Designing a helical minibinder against RuvA

The target is RuvA from Synechococcus sp., a subunit of the complex that drives branch migration of Holliday junctions. The site lies mainly on two helices near the end of its chain and a loop between them, and the binder is a 65-residue miniprotein with two helices. All structures and binding outcomes here are computed predictions, and none comes from an experiment.

Target sequence: MIAFLSGHLVAIEWGERSSLTVEVQGIGYRVKAPARFLKQLPPIGEPVRVFTHLVVRETELVLYGFGSPAERDVFVELIKVSGVGPALGLALLNTFGLPELVQAVVTENVRLLSLTPGVGHKTAQRLALELKTKLAHWRQGLENADRPLAGGPPPAIREEVEMALLALGYSLQEIQAALQALPSQPRPTEEWLRDAITYLSRQP

Starting binder: SPDDAEEELEFVRRFGREFQREMQREKRALRQGGPDAEEALEYLIDELLDFIRRFRAFKRRRRRQ

Folding the sequences together gives this model.
């Protein structure tokens, strides 16, 4: 019904109610979104386009918002899975970036999916079982479409760097943020580790 | 494979407990940025590269089984 909003950023709310308010032609739309997306928004007052999905409930209408059509469409598929509501759908997209979430589902990485708060072993198994084929199809589309949130090492090196940083005690969310902040140009694994650790050591 | 992913994470956790304790001094030196920060970074990078070699070896052994 509402596919996107194009307007100006008026407000950001952090925490459990992670949301933004977009003003469009004098109307303020409150949009729930992953904290990962909120961190990439421009300053208050600047133009913004948010890709949305409307969830209709008996007593309320809730807009969920994303940085790309691909993220929104994956969110819609996630919440169709039994035991996965909008809150868990946002948690999954906040815990992983879109490429990493798609890879975890397609490779049936139940343990990795369970790192998401609120996602247990059974829910992770249902996600993998029900969405593997659909998201495999989308992986090709993601490789050909927008990648505004993608950065860091190529997939083969990324896994090794992620596992090393997990062993060092960083959370997956911290690791994803660090790797996303790095340039995509080719470099040896040592340079990826150096840049990621430098980024992580500056965080409070 | 789900079995492979679970065993890989368990390998990471088992290695990580001792590794995190051993690297606390280096992590602190990096945050502080004093004269030891560059040496701490190089030591940490060497240890992480060693971890990656062990992780690769772990994955190869699983493929042979």

On the target, Met163, Ala164, Ala167, Leu168, Leu193 and Ile197 form a hydrophobic patch, bordered by the charged Glu159, Glu160, Glu190 and Arg194. Each trial mutates the current lead, the best binder so far, and only mutations that improve on it are carried forward.

1. The first mutation is Glu42→Asp in helix 2, where the glutamate forms a salt bridge with target Arg194 but lies near the like-charged Glu190. Once it is introduced, the predicted interaction persists essentially unaltered. Aspartate keeps the bridge and avoids Glu190, so that repulsion probably costs little.

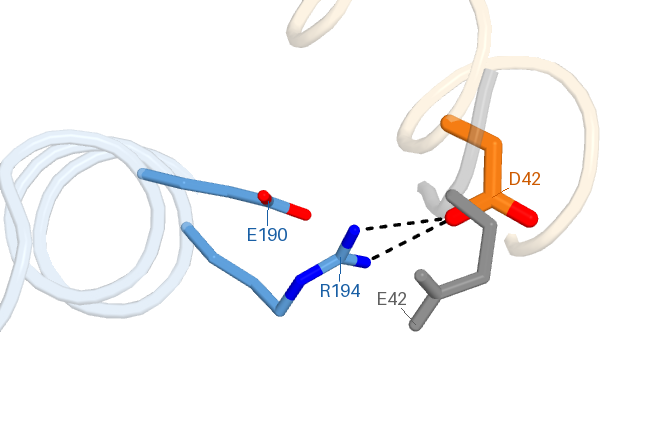
Glu42→Asp, with the old side chain in gray, the new one in orange, and target Glu190 and Arg194 in blue. Throughout, dashed lines are the polar contacts of just the one model drawn; the text follows the consensus of the predictions, so the two can differ.

2. Gln20→Glu alters a helix 1 residue that hydrogen-bonds to the backbone of target Ala167 and rests against Leu168 and Gly169. Relative to the current lead, it makes the predicted interaction weaker. Glutamate keeps the packing but loses the hydrogen bond, and a negative charge beside backbone carbonyls is plausibly unfavorable in itself.

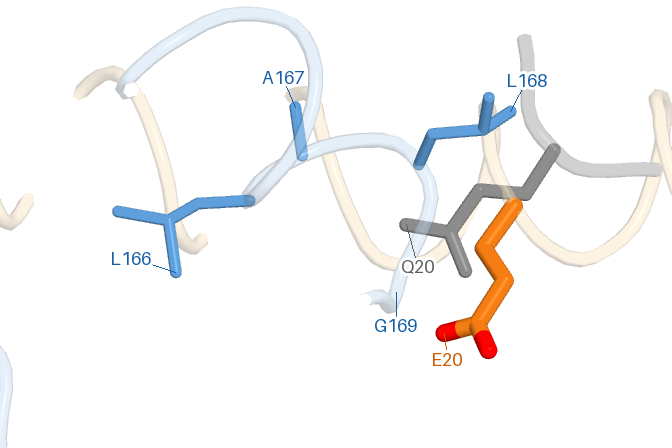
Gln20→Glu beside target Leu166, Ala167, Leu168 and Gly169.

3. Gln32→Ala changes a helix 1 residue with no stable target contact, while Phe51→Thr replaces a helix 2 ring covering target Met163, Ala164 and Ala167. In this binder, the pair does not appreciably alter predicted binding. Threonine reaches only Met163, which suggests that the ring is dispensable in this setting.

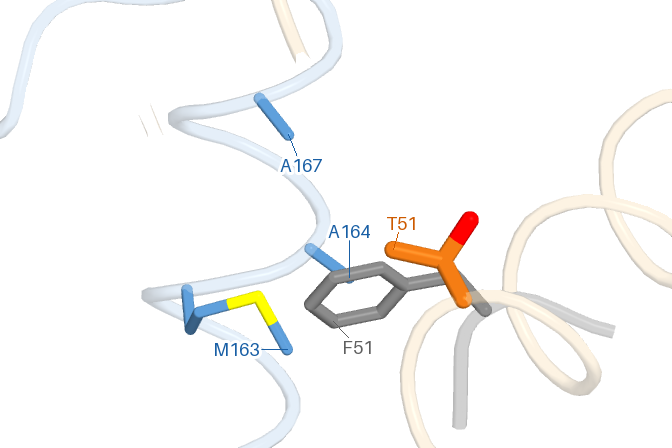
Phe51→Thr with target Met163, Ala164 and Ala167.

4. Leu48→Met and Leu49→Val come together in helix 2. The first leucine contacts target Ala164, Leu168, Leu193 and Ile197, and the second Glu190 and Leu193. The variant is predicted to associate about as readily as the current lead. Methionine loses only Ile197, and valine just grazes the old partners; the remaining hydrophobic cover seems sufficient.

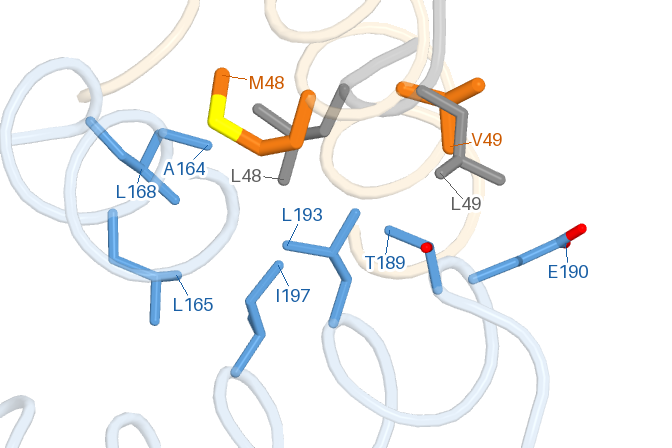
Leu48→Met and Leu49→Val among target Ala164, Leu168, Glu190, Leu193 and Ile197.

5. Met23→Ile changes a helix 1 residue lying against target Leu168. With it, the binder is predicted to bind more tightly, and it becomes the current lead. Isoleucine also meets Leu168, perhaps benefiting from being less flexible. Elsewhere, binder Phe15 gains target Ala167 and binder Leu30 gains target Ser201, while the binder's Phe19 contacts and Gln20 hydrogen bond disappear. That bond thus appears inessential, pointing to charge as the problem in trial 2.

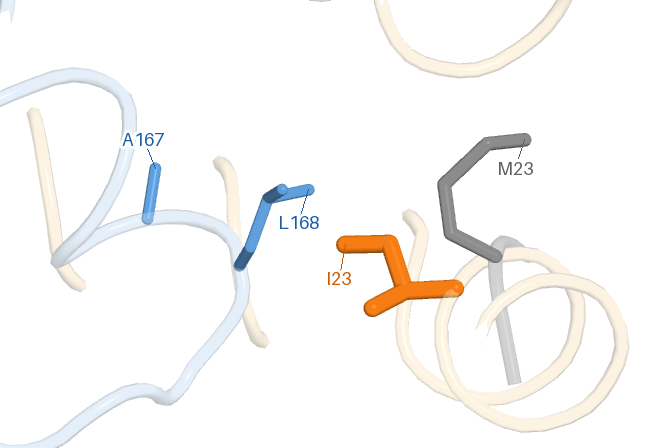
Met23→Ile next to target Ala167 and Leu168.

6. Phe51→Thr is paired with Phe55→Met in helix 2. Both rings touch target Met163, and Phe51 also covers Ala164 and Ala167. Once both mutations are introduced, the predicted interaction weakens greatly. The binder cannot be placed reliably, so its new contacts are unknown. Removing both rings may leave Met163 poorly covered, though this trial cannot apportion the blame.

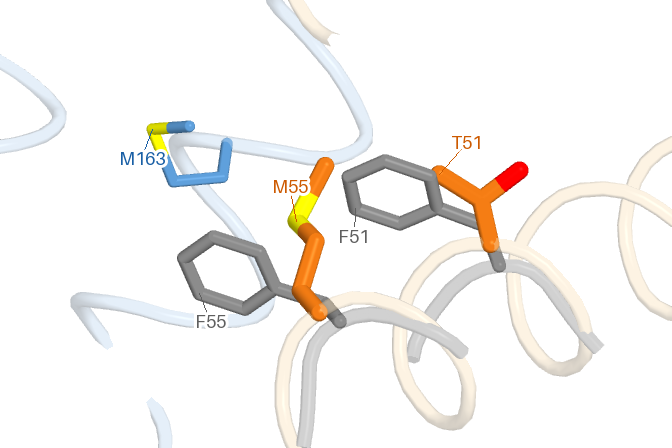
Phe51→Thr and Phe55→Met near target Met163, with the old binder overlaid on the new pose.

7. Pro2→Ala comes with Ile45→Val. The proline, at the start of helix 1, touches target His121 and Gln125 and makes a backbone hydrogen bond to His121; the isoleucine, in helix 2, touches target Glu190 and Arg194. Relative to the current lead, the pair makes the modelled interaction slightly stronger, and both are kept. Alanine retains only packing against His121, valine retains Arg194, and binder Leu44 gains target Ile197. Helix 2 may settle more comfortably, but neither mutation can be credited alone.

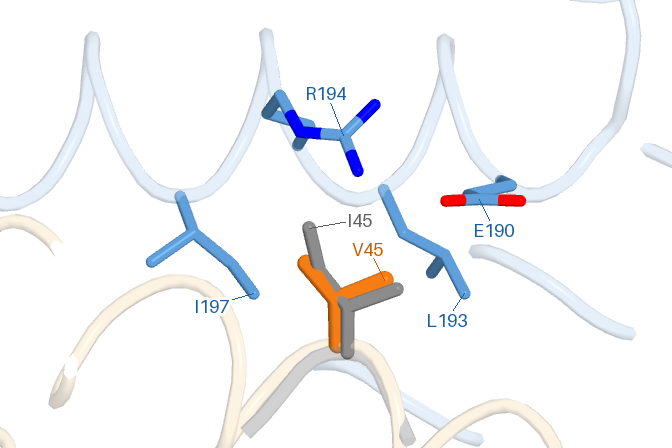
Ile45→Val with target Glu190, Leu193, Arg194 and Ile197.

8. Phe19→His and Ile23→Trp both fall in helix 1, where the phenylalanine now has no lasting target contact and the isoleucine touches target Leu168. In this binder, they boost predicted binding, and both are carried forward. Histidine likewise finds no steady partner, whereas tryptophan spans target Ala167 and Leu168, and binder Lys27 gains packing against Leu168. The broad indole ring is the likelier cause, although it is not tested alone.

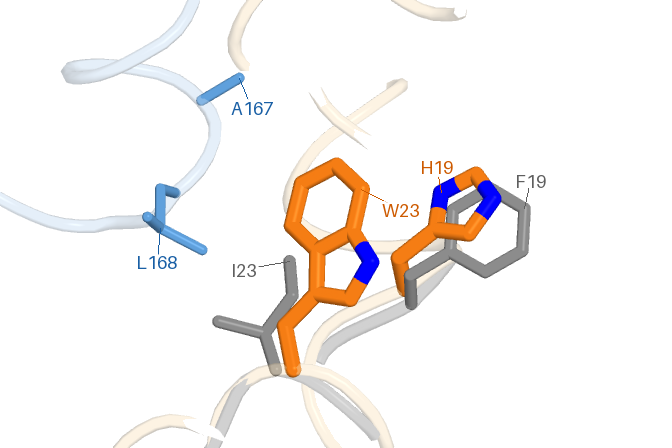
Ile23→Trp and Phe19→His with target Ala167 and Leu168.

9. Phe55→Met, now by itself, replaces the ring resting on target Met163. The variant is expected to associate less readily than the current lead. Methionine still touches Met163, so the contacts do not explain the loss; a flat, rigid ring may simply hold that flexible side chain better.

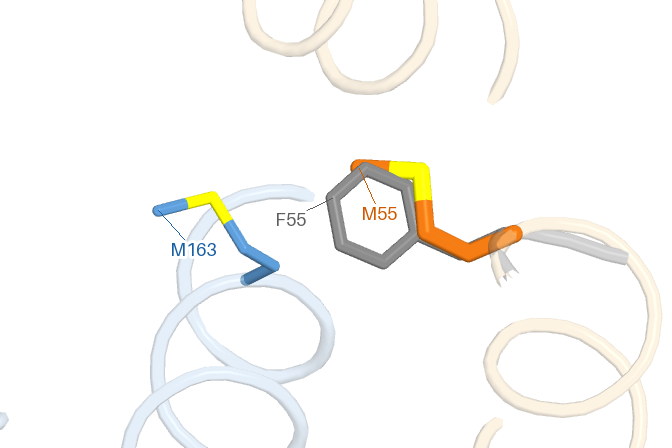
Phe55→Met against target Met163.

10. Glu42→Asp returns on the current lead, whose glutamate still pairs with target Arg194 and sits near Glu190. With it, the binder is predicted to bind about as tightly as before. Aspartate again keeps the salt bridge without the nearby like charge, so either acid appears to serve.

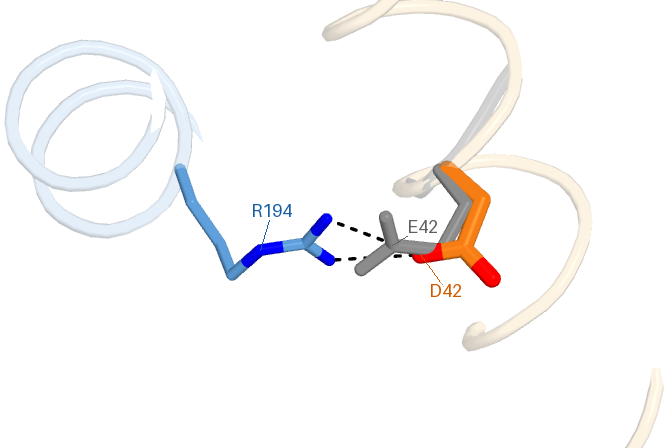
Glu42→Asp and target Arg194, with the old binder overlaid on the new pose.

11. Trp23→Arg is combined with Lys27→Gln in helix 1. The tryptophan covers target Ala167 and Leu168; the lysine hydrogen-bonds to the Leu168 backbone and lies along Leu168 and Tyr170. Once both are introduced, the computed interaction weakens. Arginine touches only Leu168, while glutamine keeps the backbone bond and trades its packing for a hydrogen bond to Tyr170. Reduced nonpolar cover, from either mutation, is a likely cause.

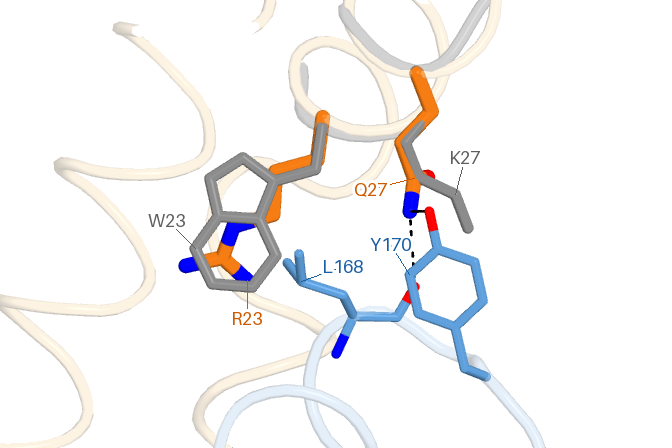
Trp23→Arg and Lys27→Gln near target Leu168 and Tyr170, with the old binder overlaid on the new pose.

12. Leu41→Thr alters a helix 2 residue nestled against target Arg194 and Ile197. Relative to the current lead, it makes the predicted interaction slightly weaker. Threonine only brushes those residues and target Thr198, probably because it is too short and polar to fill the space.

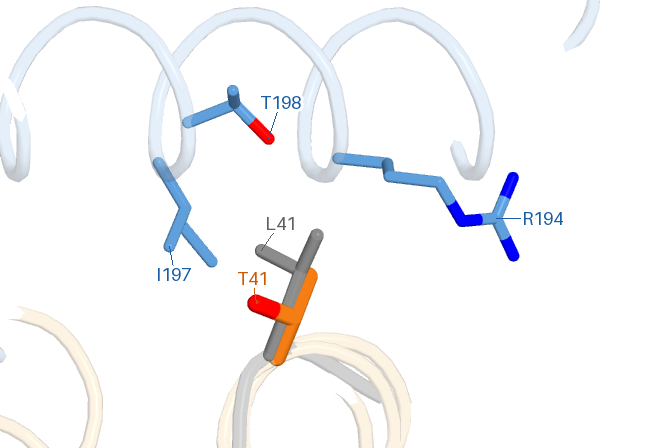
Leu41→Thr near target Arg194, Ile197 and Thr198, with the old binder overlaid on the new pose.

13. Phe51→Met replaces the ring over target Met163, Ala164 and Ala167. In this binder, it leaves predicted binding about the same. Methionine contacts only Ala164, which suggests, as in trial 3, that broad coverage from this position adds little while binder Phe55 is present.

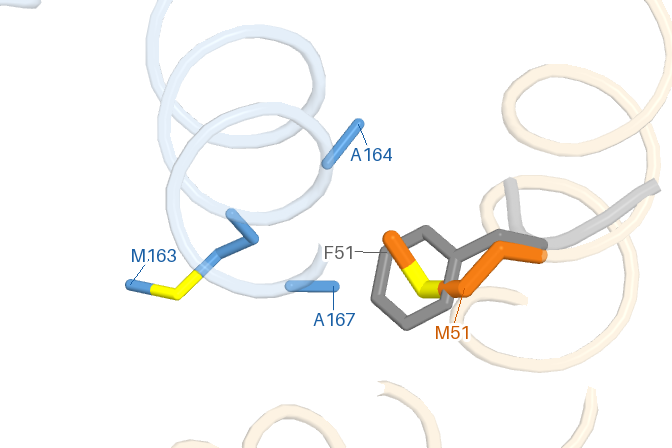
Phe51→Met near target Met163, Ala164 and Ala167, with the old binder overlaid on the new pose.

14. Val45→Glu accompanies Phe55→Met; the valine leans on target Arg194 and the phenylalanine on target Met163. The variant is predicted to associate far less readily than the current lead. The new glutamate bridges to Arg194 but presses against target Glu190, binder Glu42 loses its own bridge, and methionine scarcely reaches Met163. The loss exceeds that from Phe55→Met alone, so the added acid probably contributes, displacing an existing salt bridge while sitting against a like charge.

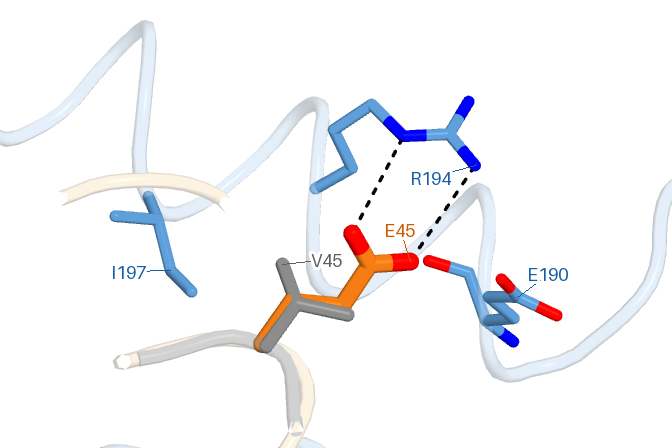
Val45→Glu near target Glu190, Arg194 and Ile197, with the old binder overlaid on the new pose.

15. Trp23→Met is paired with Lys27→Gln, again changing the residues that cover target Ala167, Leu168 and Tyr170. With these, the binder is predicted to bind slightly more loosely. Methionine touches only Leu168; glutamine lies against Leu168 and hydrogen-bonds to its backbone and to Tyr170. This variant differs from that of trial 11 only at position 23, so a nonpolar side chain seems to suit that spot better than arginine.

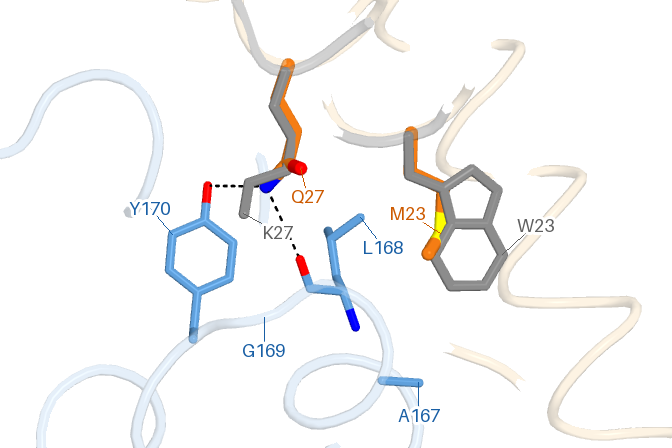
Trp23→Met and Lys27→Gln with target Ala167, Leu168, Gly169 and Tyr170.

16. Leu9→Phe comes with Leu49→Lys. The helix 1 leucine only skims target Met163 and Leu166, and the helix 2 leucine contacts target Glu190 and Leu193. Once both are introduced, the predicted interaction stays much as it was. Phenylalanine reaches target Arg111, Ser114, Leu115 and Met163, while lysine forms a salt bridge with Glu190 but loses Leu193. The gains and losses may cancel, or each may be small.

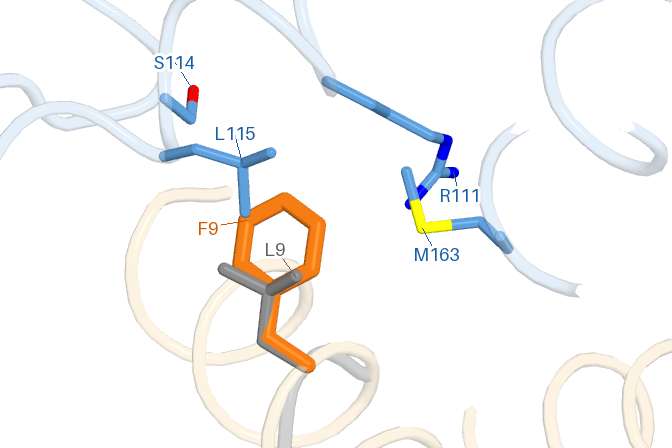
Leu9→Phe near target Arg111, Ser114, Leu115 and Met163, with the old binder overlaid on the new pose.

The best design overall comes from trial 8 and is predicted to bind far better than the starting binder. It carries Pro2→Ala, Phe19→His, Met23→Trp (by way of isoleucine) and Ile45→Val.

Final binder: SADDAEEELEFVRRFGREHQREWQREKRALRQGGPDAEEALEYLVDELLDFIRRFRAFKRRRRRQ

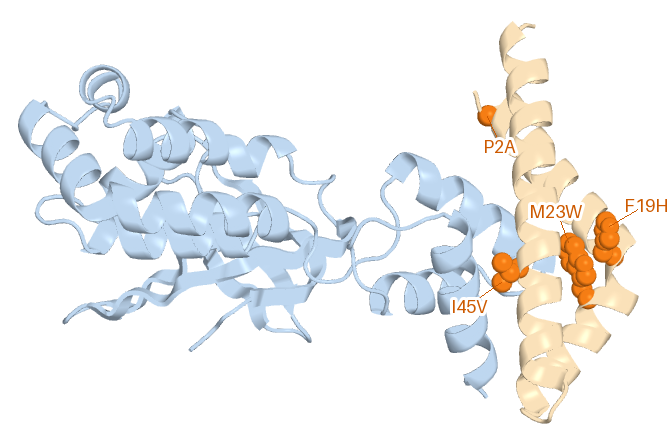
The final complex, with the target in pale blue, the binder in pale orange, and side chains that differ from the start as orange spheres.

The predictions favor a binder that covers the target's hydrophobic patch from both helices. On helix 1, that means a large nonpolar residue such as Trp23 over target Ala167 and Leu168, supported by Val12 and the long side chain of Lys27. On helix 2, it means aromatic Phe55 on target Met163, Leu41 against target Ile197, and a compact nonpolar residue at position 45, with binder Leu48 and Ile52 filling the center. At the rim, binder Glu42, Arg56 and Lys59 pair with target Arg194, Glu160 and Glu159 respectively, though the last two pairings are untested.

Binder position 42 accepts either acid, and positions 48, 49 and 51 tolerate the substitutions tried, provided Phe55 stays. The predictions disfavor an acid at position 20 and probably at 45, a short polar residue at 41, replacing Trp23 and Lys27 together, and losing the ring at 55, especially along with the one at 51.